Substitutions in a nanobody against a bacterial deaminase

The target is a bacterial zinc-binding CMP/dCMP deaminase.

Target sequence: MEPTMTNEDLELIETARSLIKKRFVEGRHHIAAALRTKSGKVFSGVHVEVYVGRITICGEAVAIGAAATAGDTDIETIVTVDETGRIVSPCGMCREMIADYSPDAQVIILKDKQPHTIKIAELLPFQYEQ

Starting nanobody, numbered sequentially along the chain: EVQLLESGGGEVQPGGSLRLSCAASGFEIRLFIMSWYRQAPGKQREWVSTISLLGSTSYAESVKGRFTISRDNAKNTLYLQMSSLRAEDTAVYYCAAGSADPDYDDEDAEKFVDYWGQGTLVTVKP

Folding the sequences together gives this model.
Amino acid sequence: MEPTMTNEDLELIETARSLIKKRFVEGRHHIAAALRTKSGKVFSGVHVEVYVGRITICGEAVAIGAAATAGDTDIETIVTVDETGRIVSPCGMCREMIADYSPDAQVIILKDKQPHTIKIAELLPFQYEQ
Amino acid sequence: EVQLLESGGGEVQPGGSLRLSCAASGFEIRLFIMSWYRQAPGKQREWVSTISLLGSTSYAESVKGRFTISRDNAKNTLYLQMSSLRAEDTAVYYCAAGSADPDYDDEDAEKFVDYWGQGTLVTVKP
């Protein structure tokens, strides 16, 4: 059973929404992510679009980068929103990155138009392993 | 099944008060941006008020100071307390739930609404 959405999870959604509303730039910043670590700290980031699309950086990656810079990468919960504030699922690369840093992380997604938490492992069925 | 059911509409004298309620089922209102819209006869539906996930509120300029949006998450119910009612407030009032953060200055703001109620009629007598 997945845990019920907490007030801290609602705050995290609103953090991501506030960030993209403030930082949206057409063609540059369309996505924002926010994460809360198990220590209770919050880190966030906007996606960074660049001309060489292969090196565009997902908002989740920016948020994880901020957490890493602070020395606190044990993710409890992460959420990502688009430019309208709608919750979106992480792309495949960011699913791998979240899972690598925090195999037990929760991700806030939309299921049947409703916010839900889900474990990152459930977003990576049959994940590549060596 | 998702359902939003408005109640509390009726006829009122100018300067009077009404409280609208919107009972939600099939989802938790605490997870959604909850709003009131209204549609006067012969006019387009217009935004009235919004309460965010964390409880912050916003209002259309035409109703500021007279209307108060609130919610009771435990009862899964949204409210609109209307006071100092005017003839111009006559409309069908709709409860709305959305999972996006609309730009209320945008004429298409209602496109961010995921669920609509059926509406309740408020008539302010001349």

All structures and binding effects here are predicted by computation rather than measured.

1. Problem: Might the variant with S to E at position 58 and S to A at position 99 be expected to bind more poorly? Solution: No; it should bind better. In CDR3, A99 keeps a backbone hydrogen bond to target R17 and trades a hydrogen bond to target R86 for packing against L110. Binder D101 gains a salt bridge with target K21, though it also nears the like-charged target E14. Position 58, in CDR2, makes no lasting contact before or after. Neither substitution can be credited alone, and both enter the parent sequence.

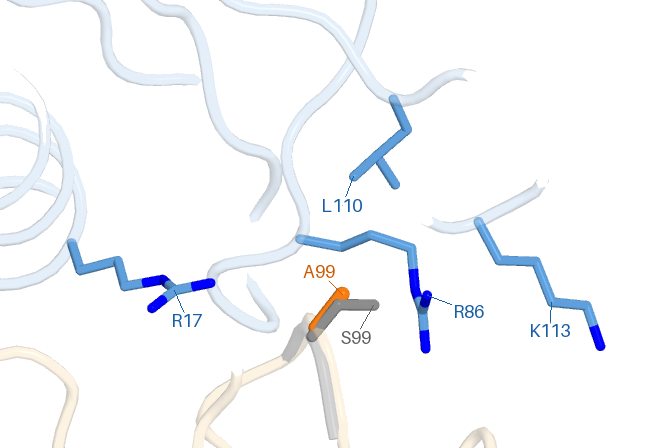
S to A at position 99 beside target R17, R86 and L110, with the old side chain gray, the new one orange and target residues blue. In every panel, a dashed line is a polar contact in that particular model; the text goes by what most predictions agree on, which may be fewer bonds.

2. Problem: Is the interaction likely to be reinforced by A to V at position 99? Solution: No, likely undermined. Valine keeps alanine's contacts and adds target R86 and P115, but binder F112 loses its backbone hydrogen bond to R86. The branched side chain may crowd this spot, and A99 stays.

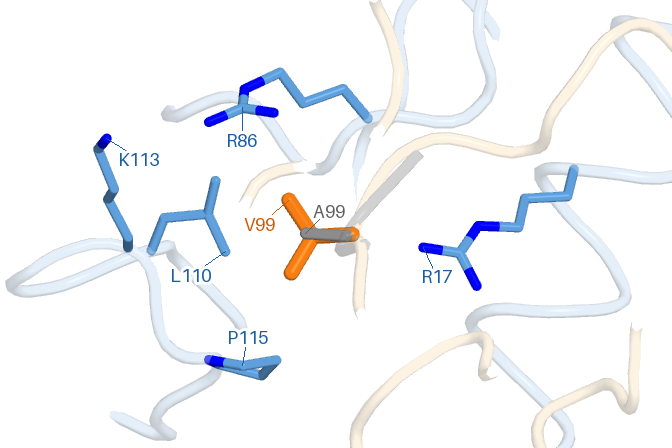
A to V at position 99, with target R17, R86, L110 and P115.

3. Problem: With L to N at position 54, is the binder predicted to bind more tightly than the parent sequence? Solution: No; predicted binding is weaker. This CDR2 leucine lies against L10, E11 and E14 on a target helix, whereas asparagine reaches only E14. Lost nonpolar packing is the probable cost, and L54 stays.

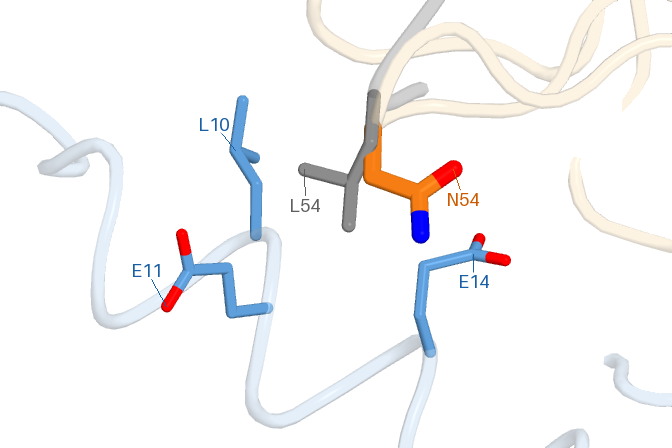
L to N at position 54, with target L10, E11 and E14.

4. Problem: Does L to V at position 31 leave the target bound more firmly? Solution: No, less firmly, by prediction. Both CDR1 side chains touch target M5 and P115, but the shorter valine may fit less snugly. Binder G26 also loses its backbone hydrogen bond to target Q114, while binder Y115 gains a bond to the backbone of target D112. L31 is kept.

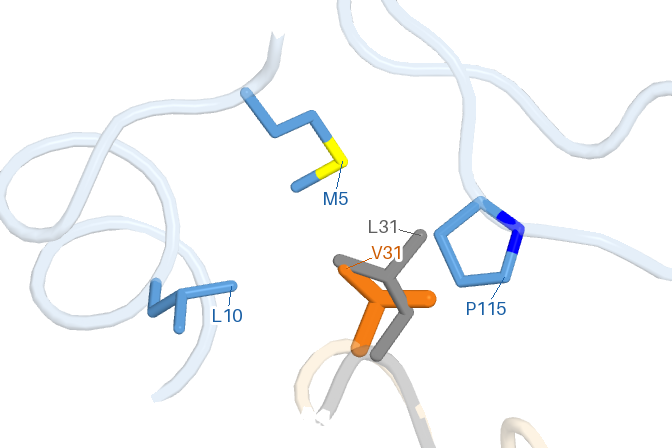
L to V at position 31, with target M5, L10 and P115.

5. Problem: What do F to T at position 27 and A to Y at position 100 do to affinity? Solution: They lower predicted affinity greatly. In CDR1, T27 hydrogen-bonds to target Q114, which phenylalanine only grazes. In CDR3, Y100 rests on target G85 and R86 instead of T84 and R86. Binder Y115 gains a bond to target D112, but binder G26 and F112 lose their backbone hydrogen bonds. Either substitution could be responsible, and neither is kept.

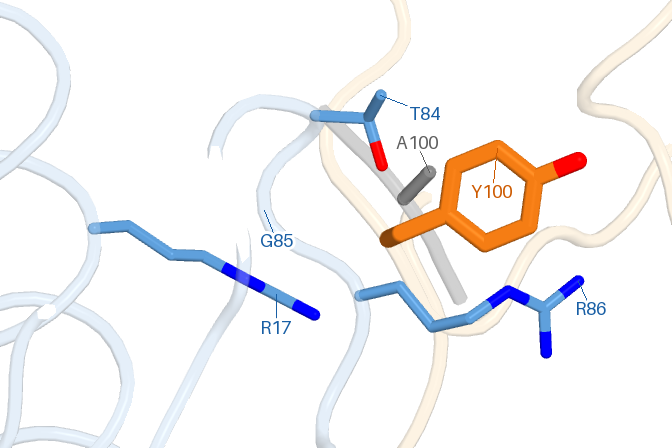
A to Y at position 100, with target T84, G85 and R86.

6. Problem: Weaker or stronger: the binder with D to N at position 114? Solution: Weaker, as modelled. The CDR3 aspartate forms a salt bridge with target R86. Neutral asparagine instead leans on target K113 and hydrogen-bonds to its backbone. Binder Y115 gains a bond to target Q114, while binder G26 and F112 lose their backbone bonds. The negative charge appears to matter, and D114 stays.

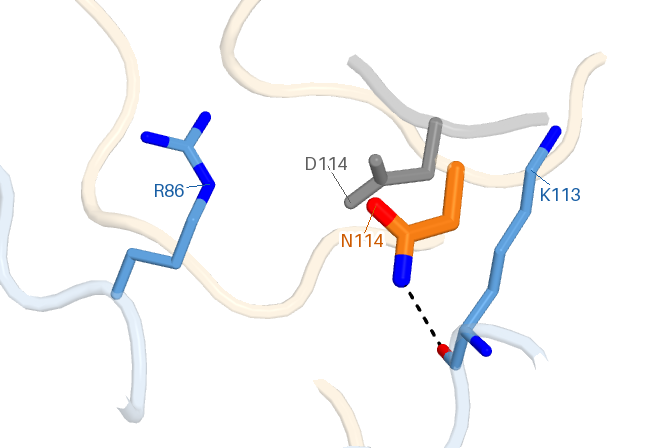
D to N at position 114, with target R86 and K113.

7. Problem: Might G to T at position 98 be expected to make binding poorer? Solution: No; binding should improve. This CDR3 glycine has no steady contact, and threonine only brushes target R86. Binder D101 gains packing against target R17, while binder A100 loses touch with target T84. These contacts do not clearly explain the gain, though threonine may stiffen the loop. T98 joins the parent sequence.

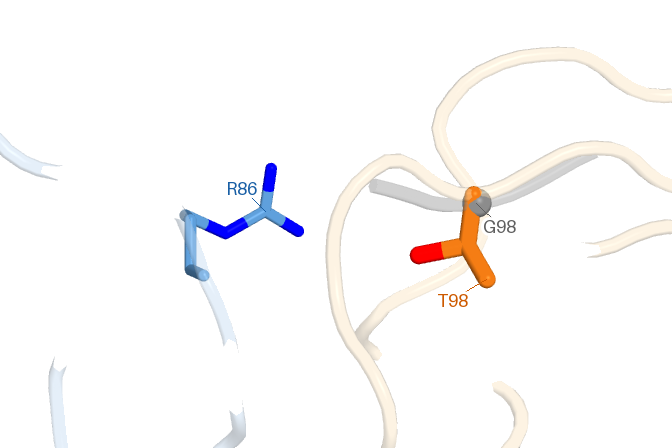
G to T at position 98, with target R86.

8. Problem: Is the interaction likely to be reinforced by F to Y at position 112? Solution: No, likely left about as it is. Either CDR3 residue sits against target T84 and makes a backbone hydrogen bond to R86, so the added hydroxyl seems to offer little. F112 is retained.

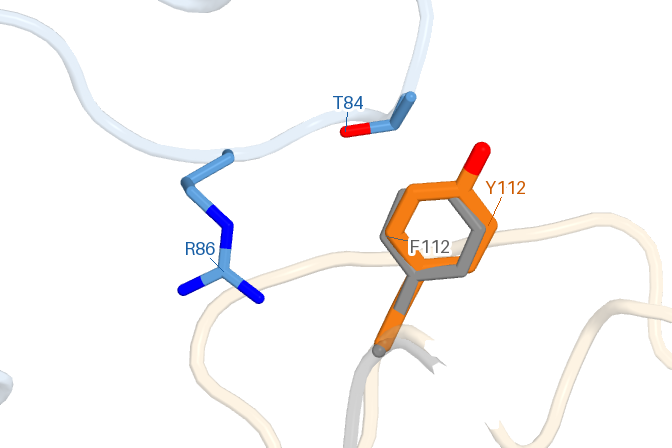
F to Y at position 112, with target T84 and R86.

9. Problem: Is the candidate with D to W at position 114 predicted to bind more tightly than the parent sequence? Solution: No; computed binding is weaker. Tryptophan lies against target L110 and K113 but gives up the R86 salt bridge. Binder Y115 gains a bond to the K113 backbone, yet binder G26 and F112 lose their backbone bonds and binder D101 no longer packs against target R17. As with asparagine, new contacts apparently cannot replace the charge pair. D114 stays.

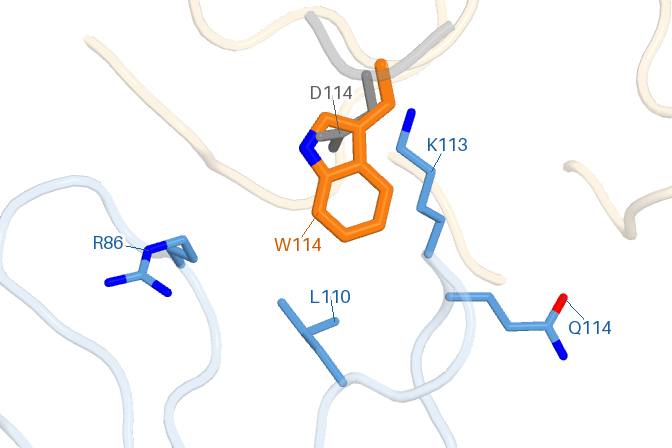
D to W at position 114, with target R86, L110 and K113.

10. Problem: Does L to K at position 53 leave the target held more firmly? Solution: No, far less firmly, according to the prediction. The CDR2 leucine nestles against target I13 and E14. The candidate cannot be placed reliably, so lysine's contacts are unknown, although partly burying a charge would plausibly be costly. L53 stays.

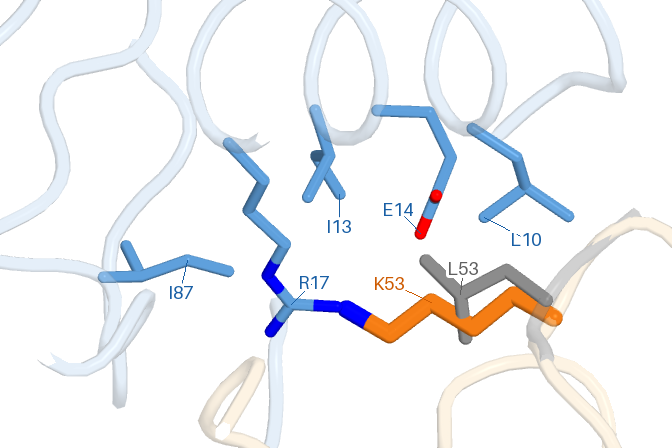
L to K at position 53, laid onto the parent sequence's pose, with target L10, I13, E14 and R17.

11. Problem: What does L to F at position 53 do to affinity? Solution: It lowers computed affinity. Phenylalanine keeps the contact with target I13 and reaches L10 but loses E14. Being nonpolar seems insufficient, as a flat ring may fit this helix less well than leucine does. The parent sequence is unchanged.

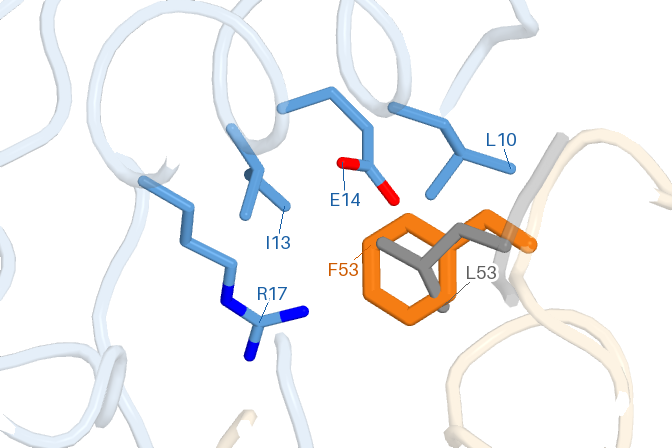
L to F at position 53, with target L10, I13 and E14.

12. Problem: Weaker or stronger: the binder with T to Y at position 98 and D to H at position 101? Solution: Weaker, by prediction. Y98 lacks threonine's light touch on target R86. H101, also in CDR3, keeps the packing against target R17 and the backbone-to-backbone bond with T84. It sheds the like-charge pairing with target E14, but also the packing and salt bridge with K21, and binder F112 loses its backbone bond. The lost bridge may matter, but the substitutions are not separated, and both are dropped.

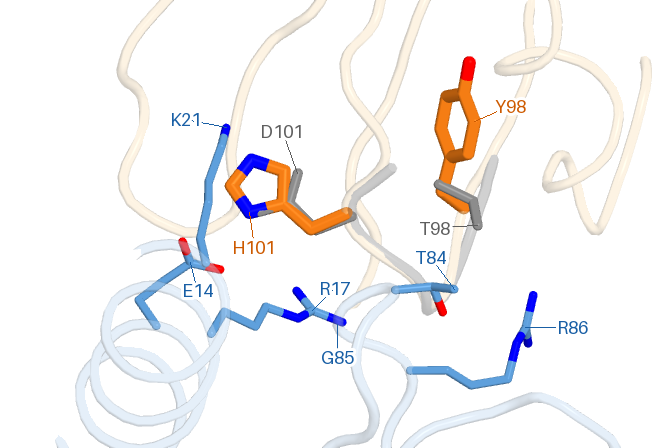
T to Y at position 98 and D to H at position 101, with target R17, K21, T84 and R86.

13. Problem: Might the candidate with L to I at position 54 and D to Y at position 101 be expected to bind more poorly? Solution: Yes, much poorer binding is expected. I54 keeps target E11 and E14 but loses L10, which binder L53 picks up. Y101 retains only the backbone bond with target T84, leaving R17 and K21. Both losses may contribute, and neither substitution is kept.

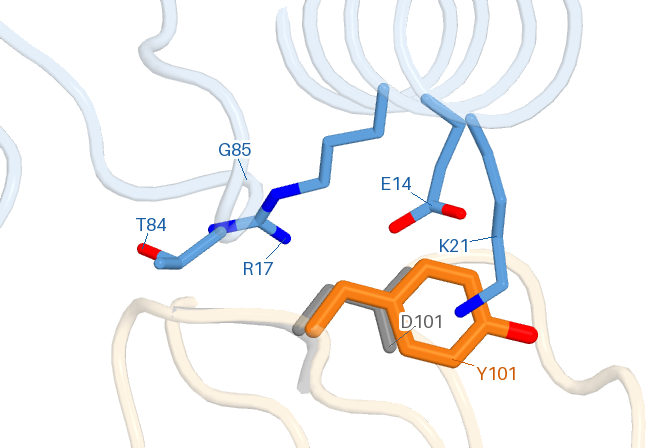
D to Y at position 101, with target R17, K21 and T84.

14. Problem: Is the interaction likely to be reinforced by S to R at position 52? Solution: Yes, likely reinforced. The CDR2 serine has no persistent contact, and arginine sits near the like-charged target K21, which does not explain a gain. The benefit may be indirect, since binder L53 now also reaches target L10. R52 joins the parent sequence.

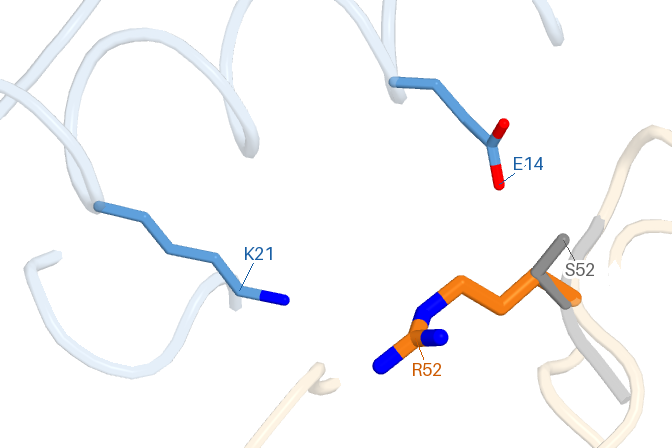
S to R at position 52, with target E14 and K21.

15. Problem: With R to I at position 30 and L to Y at position 53, is binding predicted to be tighter? Solution: No; modelled binding is far weaker. In CDR1, I30 exchanges a hydrogen bond to the backbone of target M5 for packing against L10. Y53 keeps target L10, I13 and E14 and adds packing and a hydrogen bond with R17. The lost bond, an ill-fitting ring or both could be the cause, and neither substitution is kept.

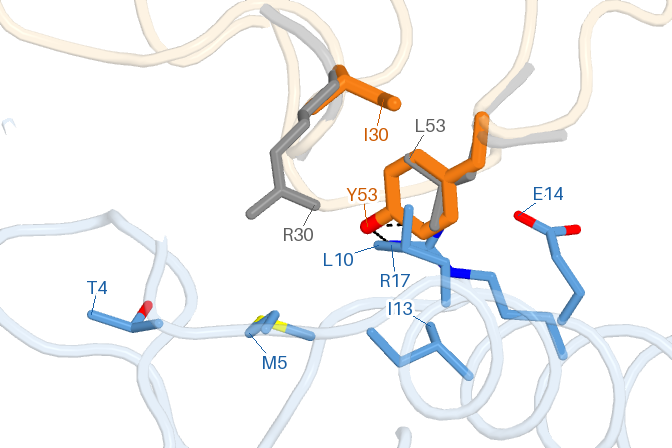
R to I at position 30 and L to Y at position 53, with target M5, L10, I13, E14 and R17.

The best design carries E58, A99, T98 and R52. Its interface is modelled with confidence, and it is predicted to bind far better than the starting nanobody.

Final sequence: EVQLLESGGGEVQPGGSLRLSCAASGFEIRLFIMSWYRQAPGKQREWVSTIRLLGSTEYAESVKGRFTISRDNAKNTLYLQMSSLRAEDTAVYYCAATAADPDYDDEDAEKFVDYWGQGTLVTVKP

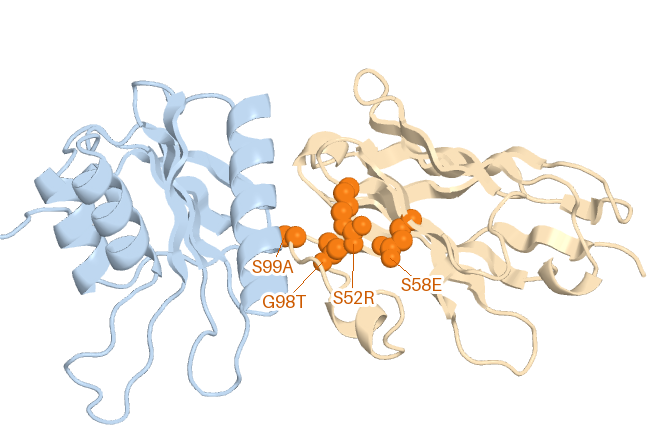
The final complex, with the target pale blue, the binder pale orange and the substituted side chains as orange spheres.

The predictions favor a binder that covers the target helix at L10, E11, I13 and E14 with leucines at positions 53 and 54. In CDR3, they favor acidic side chains facing the target's basic ones: binder D114 with R86 and, on less direct evidence, binder D101 with K21. A small alanine suits position 99, threonine improves on glycine at 98, and either phenylalanine or tyrosine serves at 112. Arginine is favored at 52 for unclear reasons. In CDR1, leucine is preferred to valine at 31, against target M5 and P115.

The predictions disfavor lysine or an aromatic ring at 53, asparagine at 54, valine at 99 and loss of the charge at 114. They also favor preserving the backbone hydrogen bonds from binder G26 to target Q114 and from binder F112 to target R86, since candidates that lose them fare worse even when they gain other contacts.